# Shaping a nanobody against a Phascolarctobacterium nucleotidyltransferase domain

An aspartate on a β-strand, with other acidic residues nearby, marks this site on a nucleotidyltransferase domain-containing protein from Phascolarctobacterium. Hydrophobic side chains and helical surfaces complete the patch. All structures and binding effects described here are computed, not measured.

Target sequence: MRTNLQENQEIEKLKECIVKALNPTKIYLFGSFAEGKQKEDSDFDFYVVMQDNTDERMVSLTTKAYKAIMGIGNRAVDIIVNKEHRFNSRKNLNLTVENEVARKGVLVYGK

Starting nanobody: QVQLQESGGGLVQPGGSLRLSCAASGTDYIIVRMGWYRQAPGKERELVASIALFGSTKYAESVEGRFTISRDNVKNTLYLQMNSLKPEDTAMYYCRDRYYRSWGQGTQVTVSS

Co-folded model of the target and the binder:
Amino acid sequence: MRTNLQENQEIEKLKECIVKALNPTKIYLFGSFAEGKQKEDSDFDFYVVMQDNTDERMVSLTTKAYKAIMGIGNRAVDIIVNKEHRFNSRKNLNLTVENEVARKGVLVYGK
Amino acid sequence: QVQLQESGGGLVQPGGSLRLSCAASGTDYIIVRMGWYRQAPGKERELVASIALFGSTKYAESVEGRFTISRDNVKNTLYLQMNSLKPEDTAMYYCRDRYYRSWGQGTQVTVSS
């Protein structure tokens, strides 16, 4: 990951807001920023992993995440929210977003 | 596994309009970013427009001002309003879920007199 100071501050702020809103187990940054290929108009791409026993629907959690980051920076942000079993079952399959995240993503929150 | 079904293509005269739809089914996860792509004979597929869950859009320069992408998150449906159609817009149009990389079967748009 090759990011400048302003990008790092934005990523950290976005990550903190998502953590407060969702209490996830992990957050990965992926896509162009994780690979150091970002351009001026590149989106931030986050993959958020929730505990399997989460009672809320993924649609509701995704909405919460987007609301929590409202007004932070001017860059577009895409947020994918899934349970751990879905992430784990797909991360070793070719051509999945979970495989991309597992191989090329940067863990920005959690273990 | 998400399934995508495009509709709304057809034959139209230059200057005319069409509205494409793409219905997504077979999933209980949210589709964060969807896009319309097109492929003319002998050319590669190209992005026409994309839209994020809460409305951030991008357009190819060749369609900006003439095409409008929108989505209905309740129906899980993507739309492309195509106005001021030109013969060079003739192509098979596909919708795609960017992150789960599903493709539909496409809908043909033909613009000719």

Numbering runs sequentially along each chain, without an antibody numbering scheme. Each step mutates the baseline, the best nanobody so far.

## Step 1: F54V + Y100W

The nanobody's Phe54, in CDR2, rests on target Thr63 and Tyr66, while its Tyr100, in CDR3, lies against target Arg90. The double mutant underperforms badly in silico. No reliable pose emerges, and the two mutations cannot be judged separately.

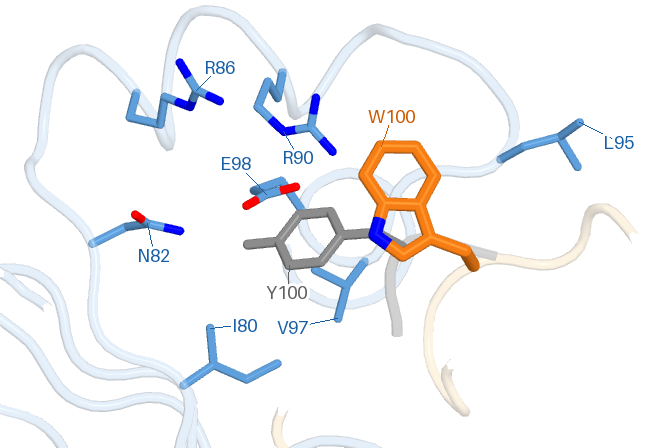
Y100W, with the old side chain gray, the new one orange and target residues, including Arg86 and Arg90, blue. The close-ups each come from a single predicted structure, whose polar contacts are dashed; the text counts only contacts that most of the models share.

## Step 2: R98H

Arg98 in CDR3 forms a salt bridge with target Asp45. Histidine outperforms it in silico and joins the baseline. His98 makes no lasting target contact, so the bridge appears dispensable, though the contacts do not explain the gain.

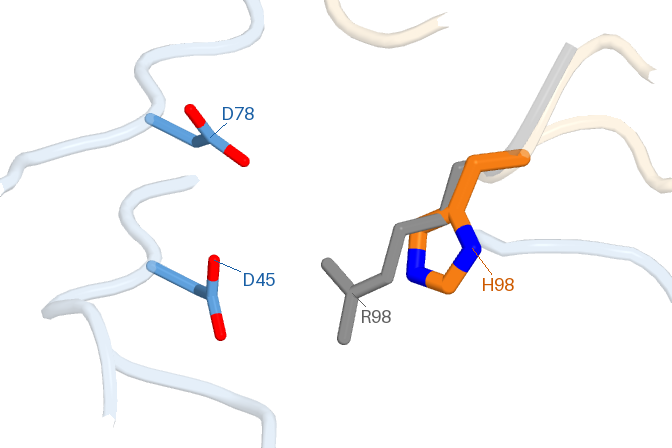
R98H beside target Asp45 and Asp78.

## Step 3: Y100E

The nanobody's Tyr100 now hydrogen-bonds to target Asn82 and Glu98 and leans on Arg90 and Val97. Glutamate underperforms by a wide margin in silico. It pairs with target Arg86 and Arg90, but the neighboring Tyr99 leaves target Phe30, Asp45 and Asp78 for Asn82, Arg86 and Glu98. That displacement probably costs more than the salt bridges return.

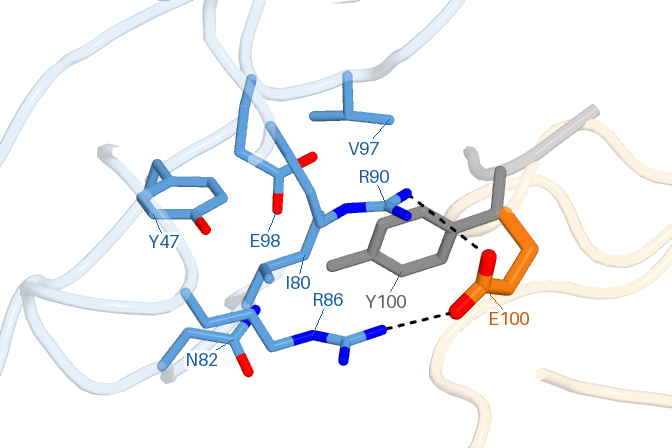
Y100E among target Asn82, Arg86, Arg90 and Glu98.

## Step 4: F54E

Phe54 in CDR2 touches target Tyr66. With glutamate, the design performs about the same in silico, and the baseline stands. Glu54 keeps the contact but lies near target Asp78, where like charges may cancel any benefit.

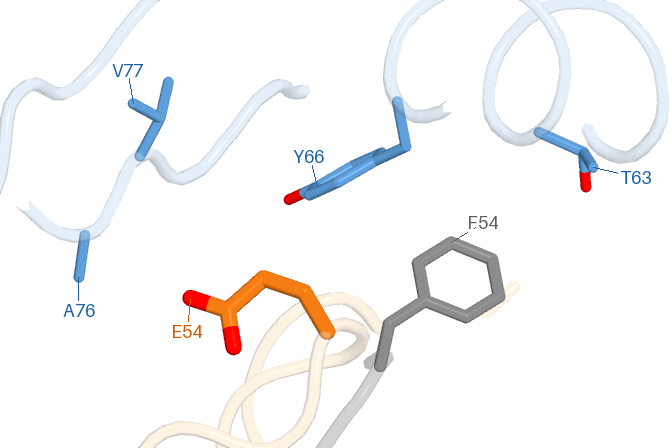
F54E near target Thr63 and Tyr66.

## Step 5: Y99G

Tyr99 in CDR3 nestles against target Phe30, Asp78, Ile80 and Val97 and hydrogen-bonds to Asp45 and Asp78. In silico, glycine underperforms severely. The model finds no convincing pose, which suggests that this side chain anchors the interface.

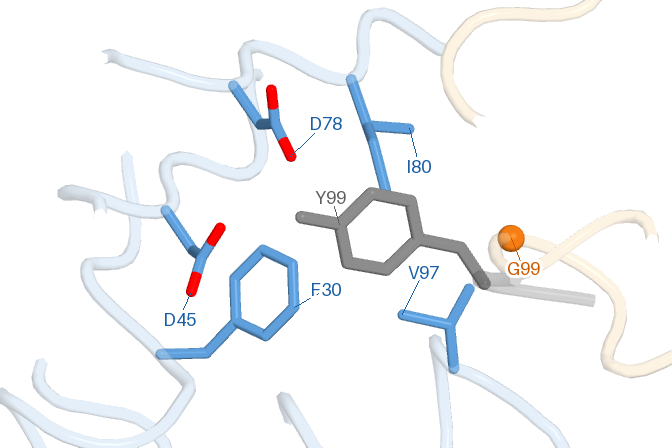
Y99G laid onto the earlier pose, with target Phe30, Asp78 and Ile80.

## Step 6: R101Y

Arg101 in CDR3 touches target Leu95 and forms a salt bridge with target Glu100. The tyrosine variant underperforms in silico. It still reaches Leu95, so losing the charge pair is the likely cause.

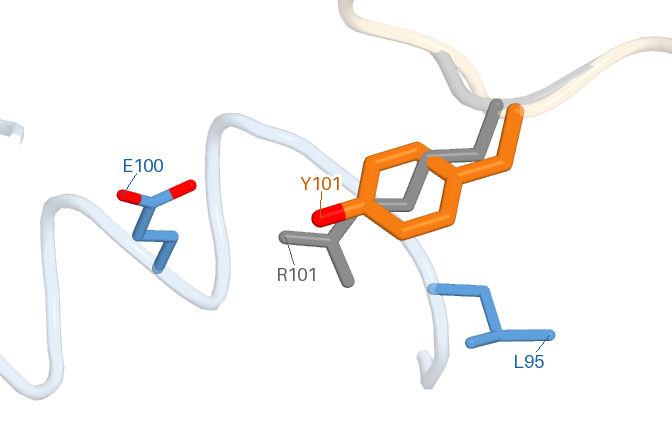
R101Y beside target Leu95 and Glu100.

## Step 7: I30V + Y99H

The nanobody's Ile30, in CDR1, sits on the helix carrying target Val59 and Thr62, and its Tyr99 lies among target Phe30, Asp45, Asp78, Ile80 and Val97. The pair outperforms the baseline in silico, and both mutations are kept.

Val30 preserves the helix contacts. His99 retains Phe30, Ile80 and the hydrogen bond to Asp78, while the nanobody's Tyr29 settles against target Arg86. A smaller polar ring evidently can serve, but neither mutation can be credited alone.

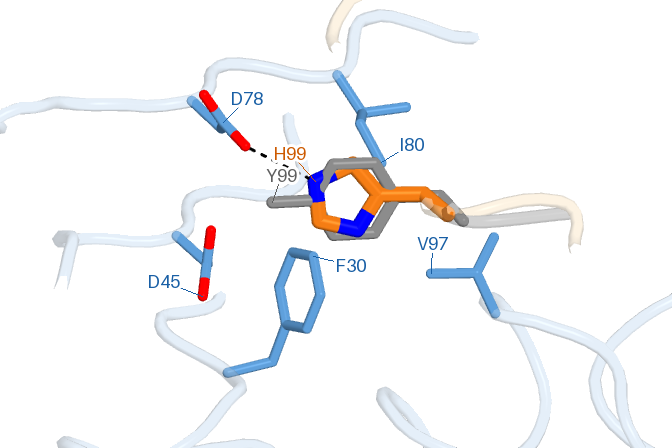
Y99H among target Phe30, Asp45, Asp78 and Ile80.

## Step 8: H99T

His99 in CDR3 lies against target Phe30 and Ile80 and hydrogen-bonds to Asp78. Threonine heavily underperforms it in silico, leaving no dependable pose. The short side chain probably cannot span both the hydrophobic patch and the aspartate.

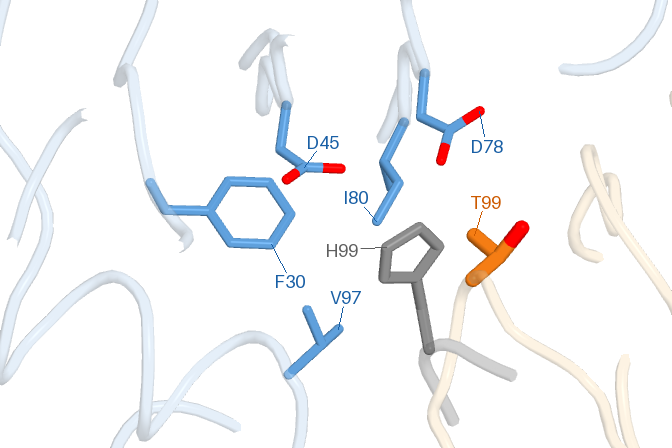
H99T with target Phe30, Asp78 and Ile80.

## Step 9: Y100W

The nanobody's Tyr100, which bonds to target Asn82 and Glu98 and touches Arg90 and Val97, now changes alone. The mutant greatly underperforms in silico and cannot be placed reliably. The larger ring may fit poorly, which could also account for step 1.

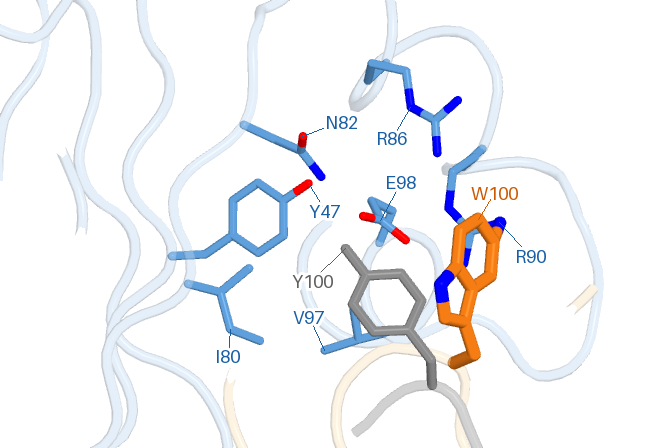
Y100W near target Asn82, Arg90, Val97 and Glu98.

## Step 10: A52G

Ala52 in CDR2 only grazes target Asp78. Glycine outperforms it in silico and is carried forward. The contact remains marginal and offers no explanation, although added backbone freedom might help the loop settle.

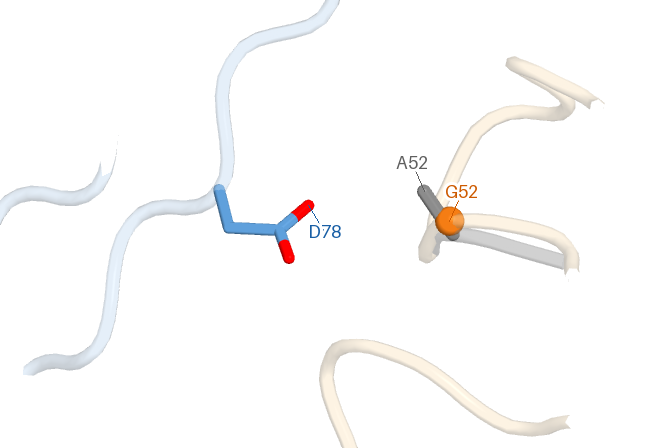
A52G beside target Asp78.

## Step 11: Y100K

Tyr100 in CDR3 still meets target Asn82, Arg90, Val97 and Glu98. With lysine, the nanobody underperforms sharply in silico. Its pose becomes uncertain, perhaps because a positive charge replaces the ring next to target Arg86 and Arg90.

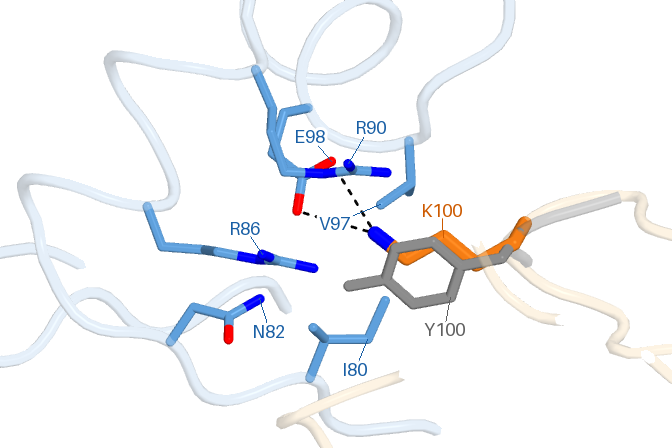
Y100K among target Arg86, Arg90 and Glu98.

## Step 12: Y100R

Arginine replaces the same tyrosine, with its hydrogen bonds to target Asn82 and Glu98. This variant underperforms in silico, less severely than lysine. Arg100 finds no consistent partner, apparently adding charge near the target's arginines with nothing in return.

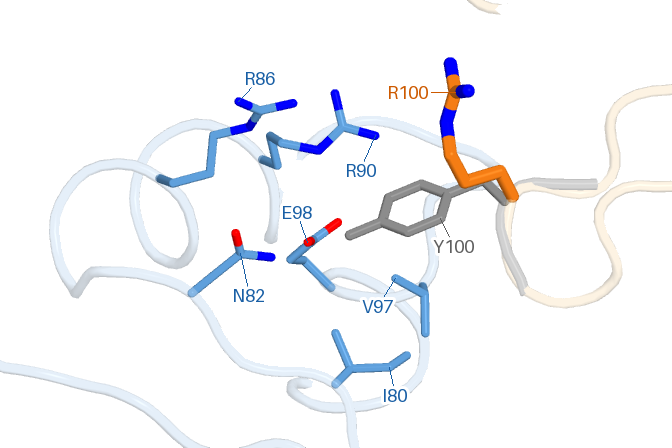
Y100R with target Asn82, Arg86, Arg90 and Glu98.

## Step 13: F54E

In the current baseline, Phe54 of CDR2 covers target Thr63 and Tyr66. Here glutamate outperforms it in silico and is adopted. Glu54 touches Tyr66 without the close approach to Asp78 seen in step 4. The intervening mutations may have repositioned the loop, illustrating how a substitution can depend on its background.

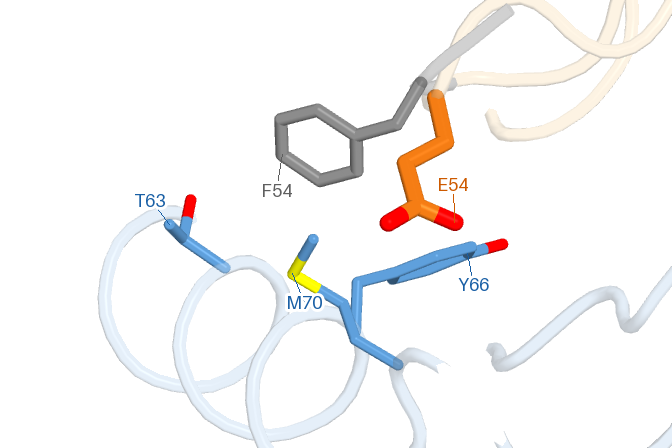
F54E near target Thr63, Tyr66 and Met70.

## Step 14: L53Y + Y100G

Leu53 in CDR2 touches target Tyr66, while the nanobody's Tyr100 contacts target Arg90, Val97 and Glu98. Together the mutations outperform the baseline in silico, and both stay.

Tyr53 spreads across target Thr62, Thr63 and Tyr66 and hydrogen-bonds to Thr63. Gly100 has no persistent contact, but the nanobody's Val30 gains target Met58 and its Arg101 gains target Val97. Better helix coverage and a less crowded CDR3 are both plausible causes. Tyr100 is thus dispensable in this combination, so its earlier replacements may have suffered from the bulk or charge they introduced.

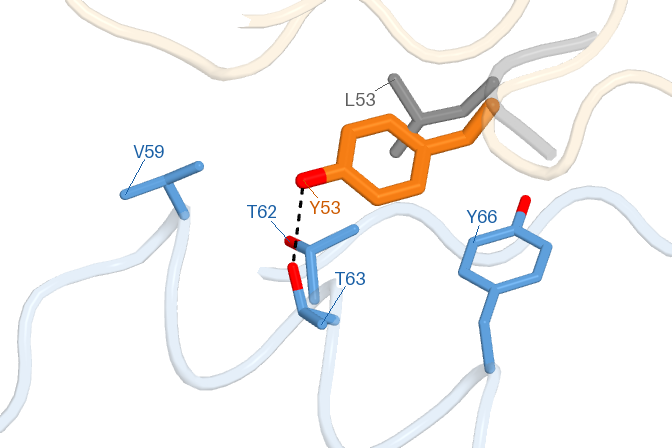
L53Y against target Thr62, Thr63 and Tyr66.

## Step 15: H99L

His99 in CDR3 contacts target Phe30, Ile80 and Val97 and hydrogen-bonds to Asp78. Leucine underperforms drastically in silico. It touches only Asp78 and Ile80 and cannot form that hydrogen bond. The nanobody's Tyr53 also loses its packing on target Thr63, and its Arg101 leaves target Val97. Hydrophobic bulk alone seems insufficient.

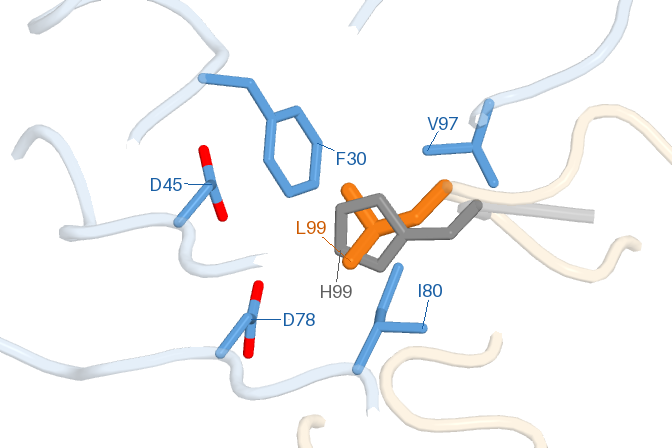
H99L among target Phe30, Asp78, Ile80 and Val97.

## Step 16: E54W

Glu54 in CDR2 rests on target Tyr66. Tryptophan roughly matches it in silico, so glutamate remains. Trp54 reaches target Thr63, Tyr66, Lys67 and Met70, and the nanobody's Val32 picks up target Ile79. Broader contact here does not yield stronger predicted binding.

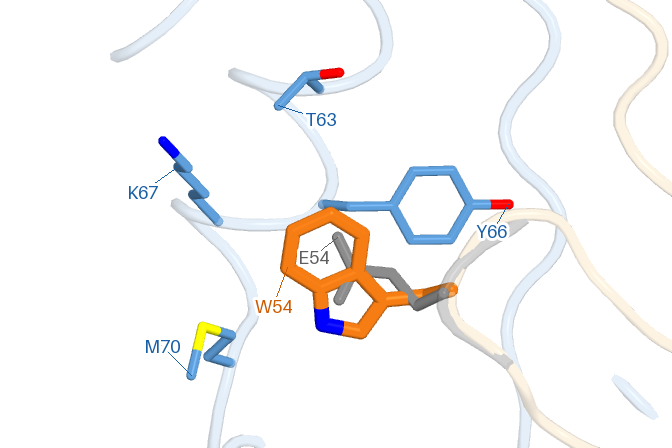
E54W with target Thr63, Tyr66, Lys67 and Met70.

## Step 17: R33D

Arg33 in CDR1 forms salt bridges with target Asp43 and Asp78. In silico, the charge reversal underperforms by a large margin. Asp33 faces the like charge of Asp78, and the nanobody's Lys58 loses target Asp41 and Asp43. Its Asp28 also moves from target Arg86 to Arg57 and Met58, suggesting that repulsion shifts the whole nanobody.

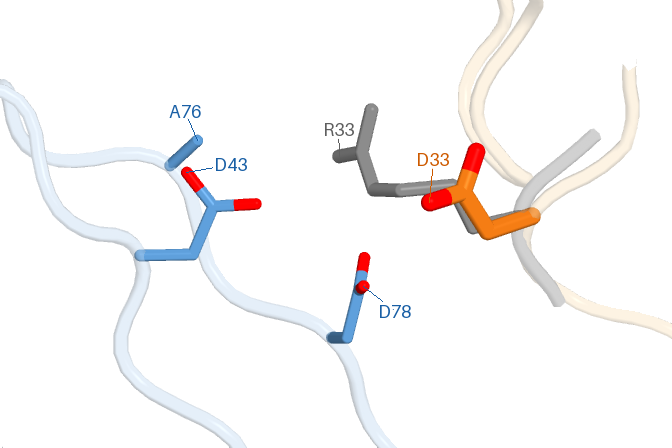
R33D near target Asp43 and Asp78.

## The resulting design

The best design is the baseline from step 14, carrying I30V + A52G + L53Y + F54E + R98H + Y99H + Y100G. It far outperforms the starting nanobody in silico, and its interface is predicted with confidence.

Final nanobody: QVQLQESGGGLVQPGGSLRLSCAASGTDYVIVRMGWYRQAPGKERELVASIGYEGSTKYAESVEGRFTISRDNVKNTLYLQMNSLKPEDTAMYYCRDHHGRSWGQGTQVTVSS

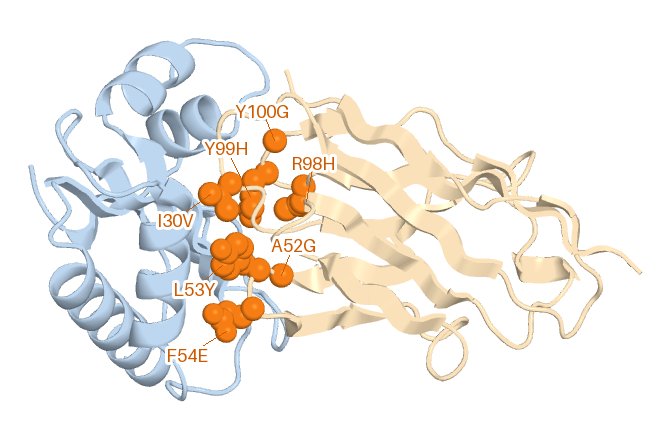
The final complex, with the target pale blue, the nanobody pale orange and side chains that differ from the start as orange spheres.

## What the target wants from a binder

The predictions favor an interface centered on target Asp78. Nanobody position 99 needs a polar ring, histidine or tyrosine, that can hydrogen-bond to this aspartate while lying against target Phe30 and Ile80. Positive side chains suit the acidic surroundings: the nanobody's Arg33 pairs with target Asp43 and Asp78, its Lys58 with Asp43, and its Arg101 with Glu100.

Along the target helix from Met58 to Tyr66, the best model places valine at nanobody position 30 and tyrosine at 53, although neither mutation was tested alone. Position 52 favors glycine, 54 accepts glutamate or an aromatic ring, and 98 does better with histidine than arginine.

The predictions argue against an acid at nanobody position 33, a small or purely aliphatic residue at 99, and removing the charge at 101. At position 100 they disfavor tryptophan and charged residues, while glycine is accommodated alongside Tyr53.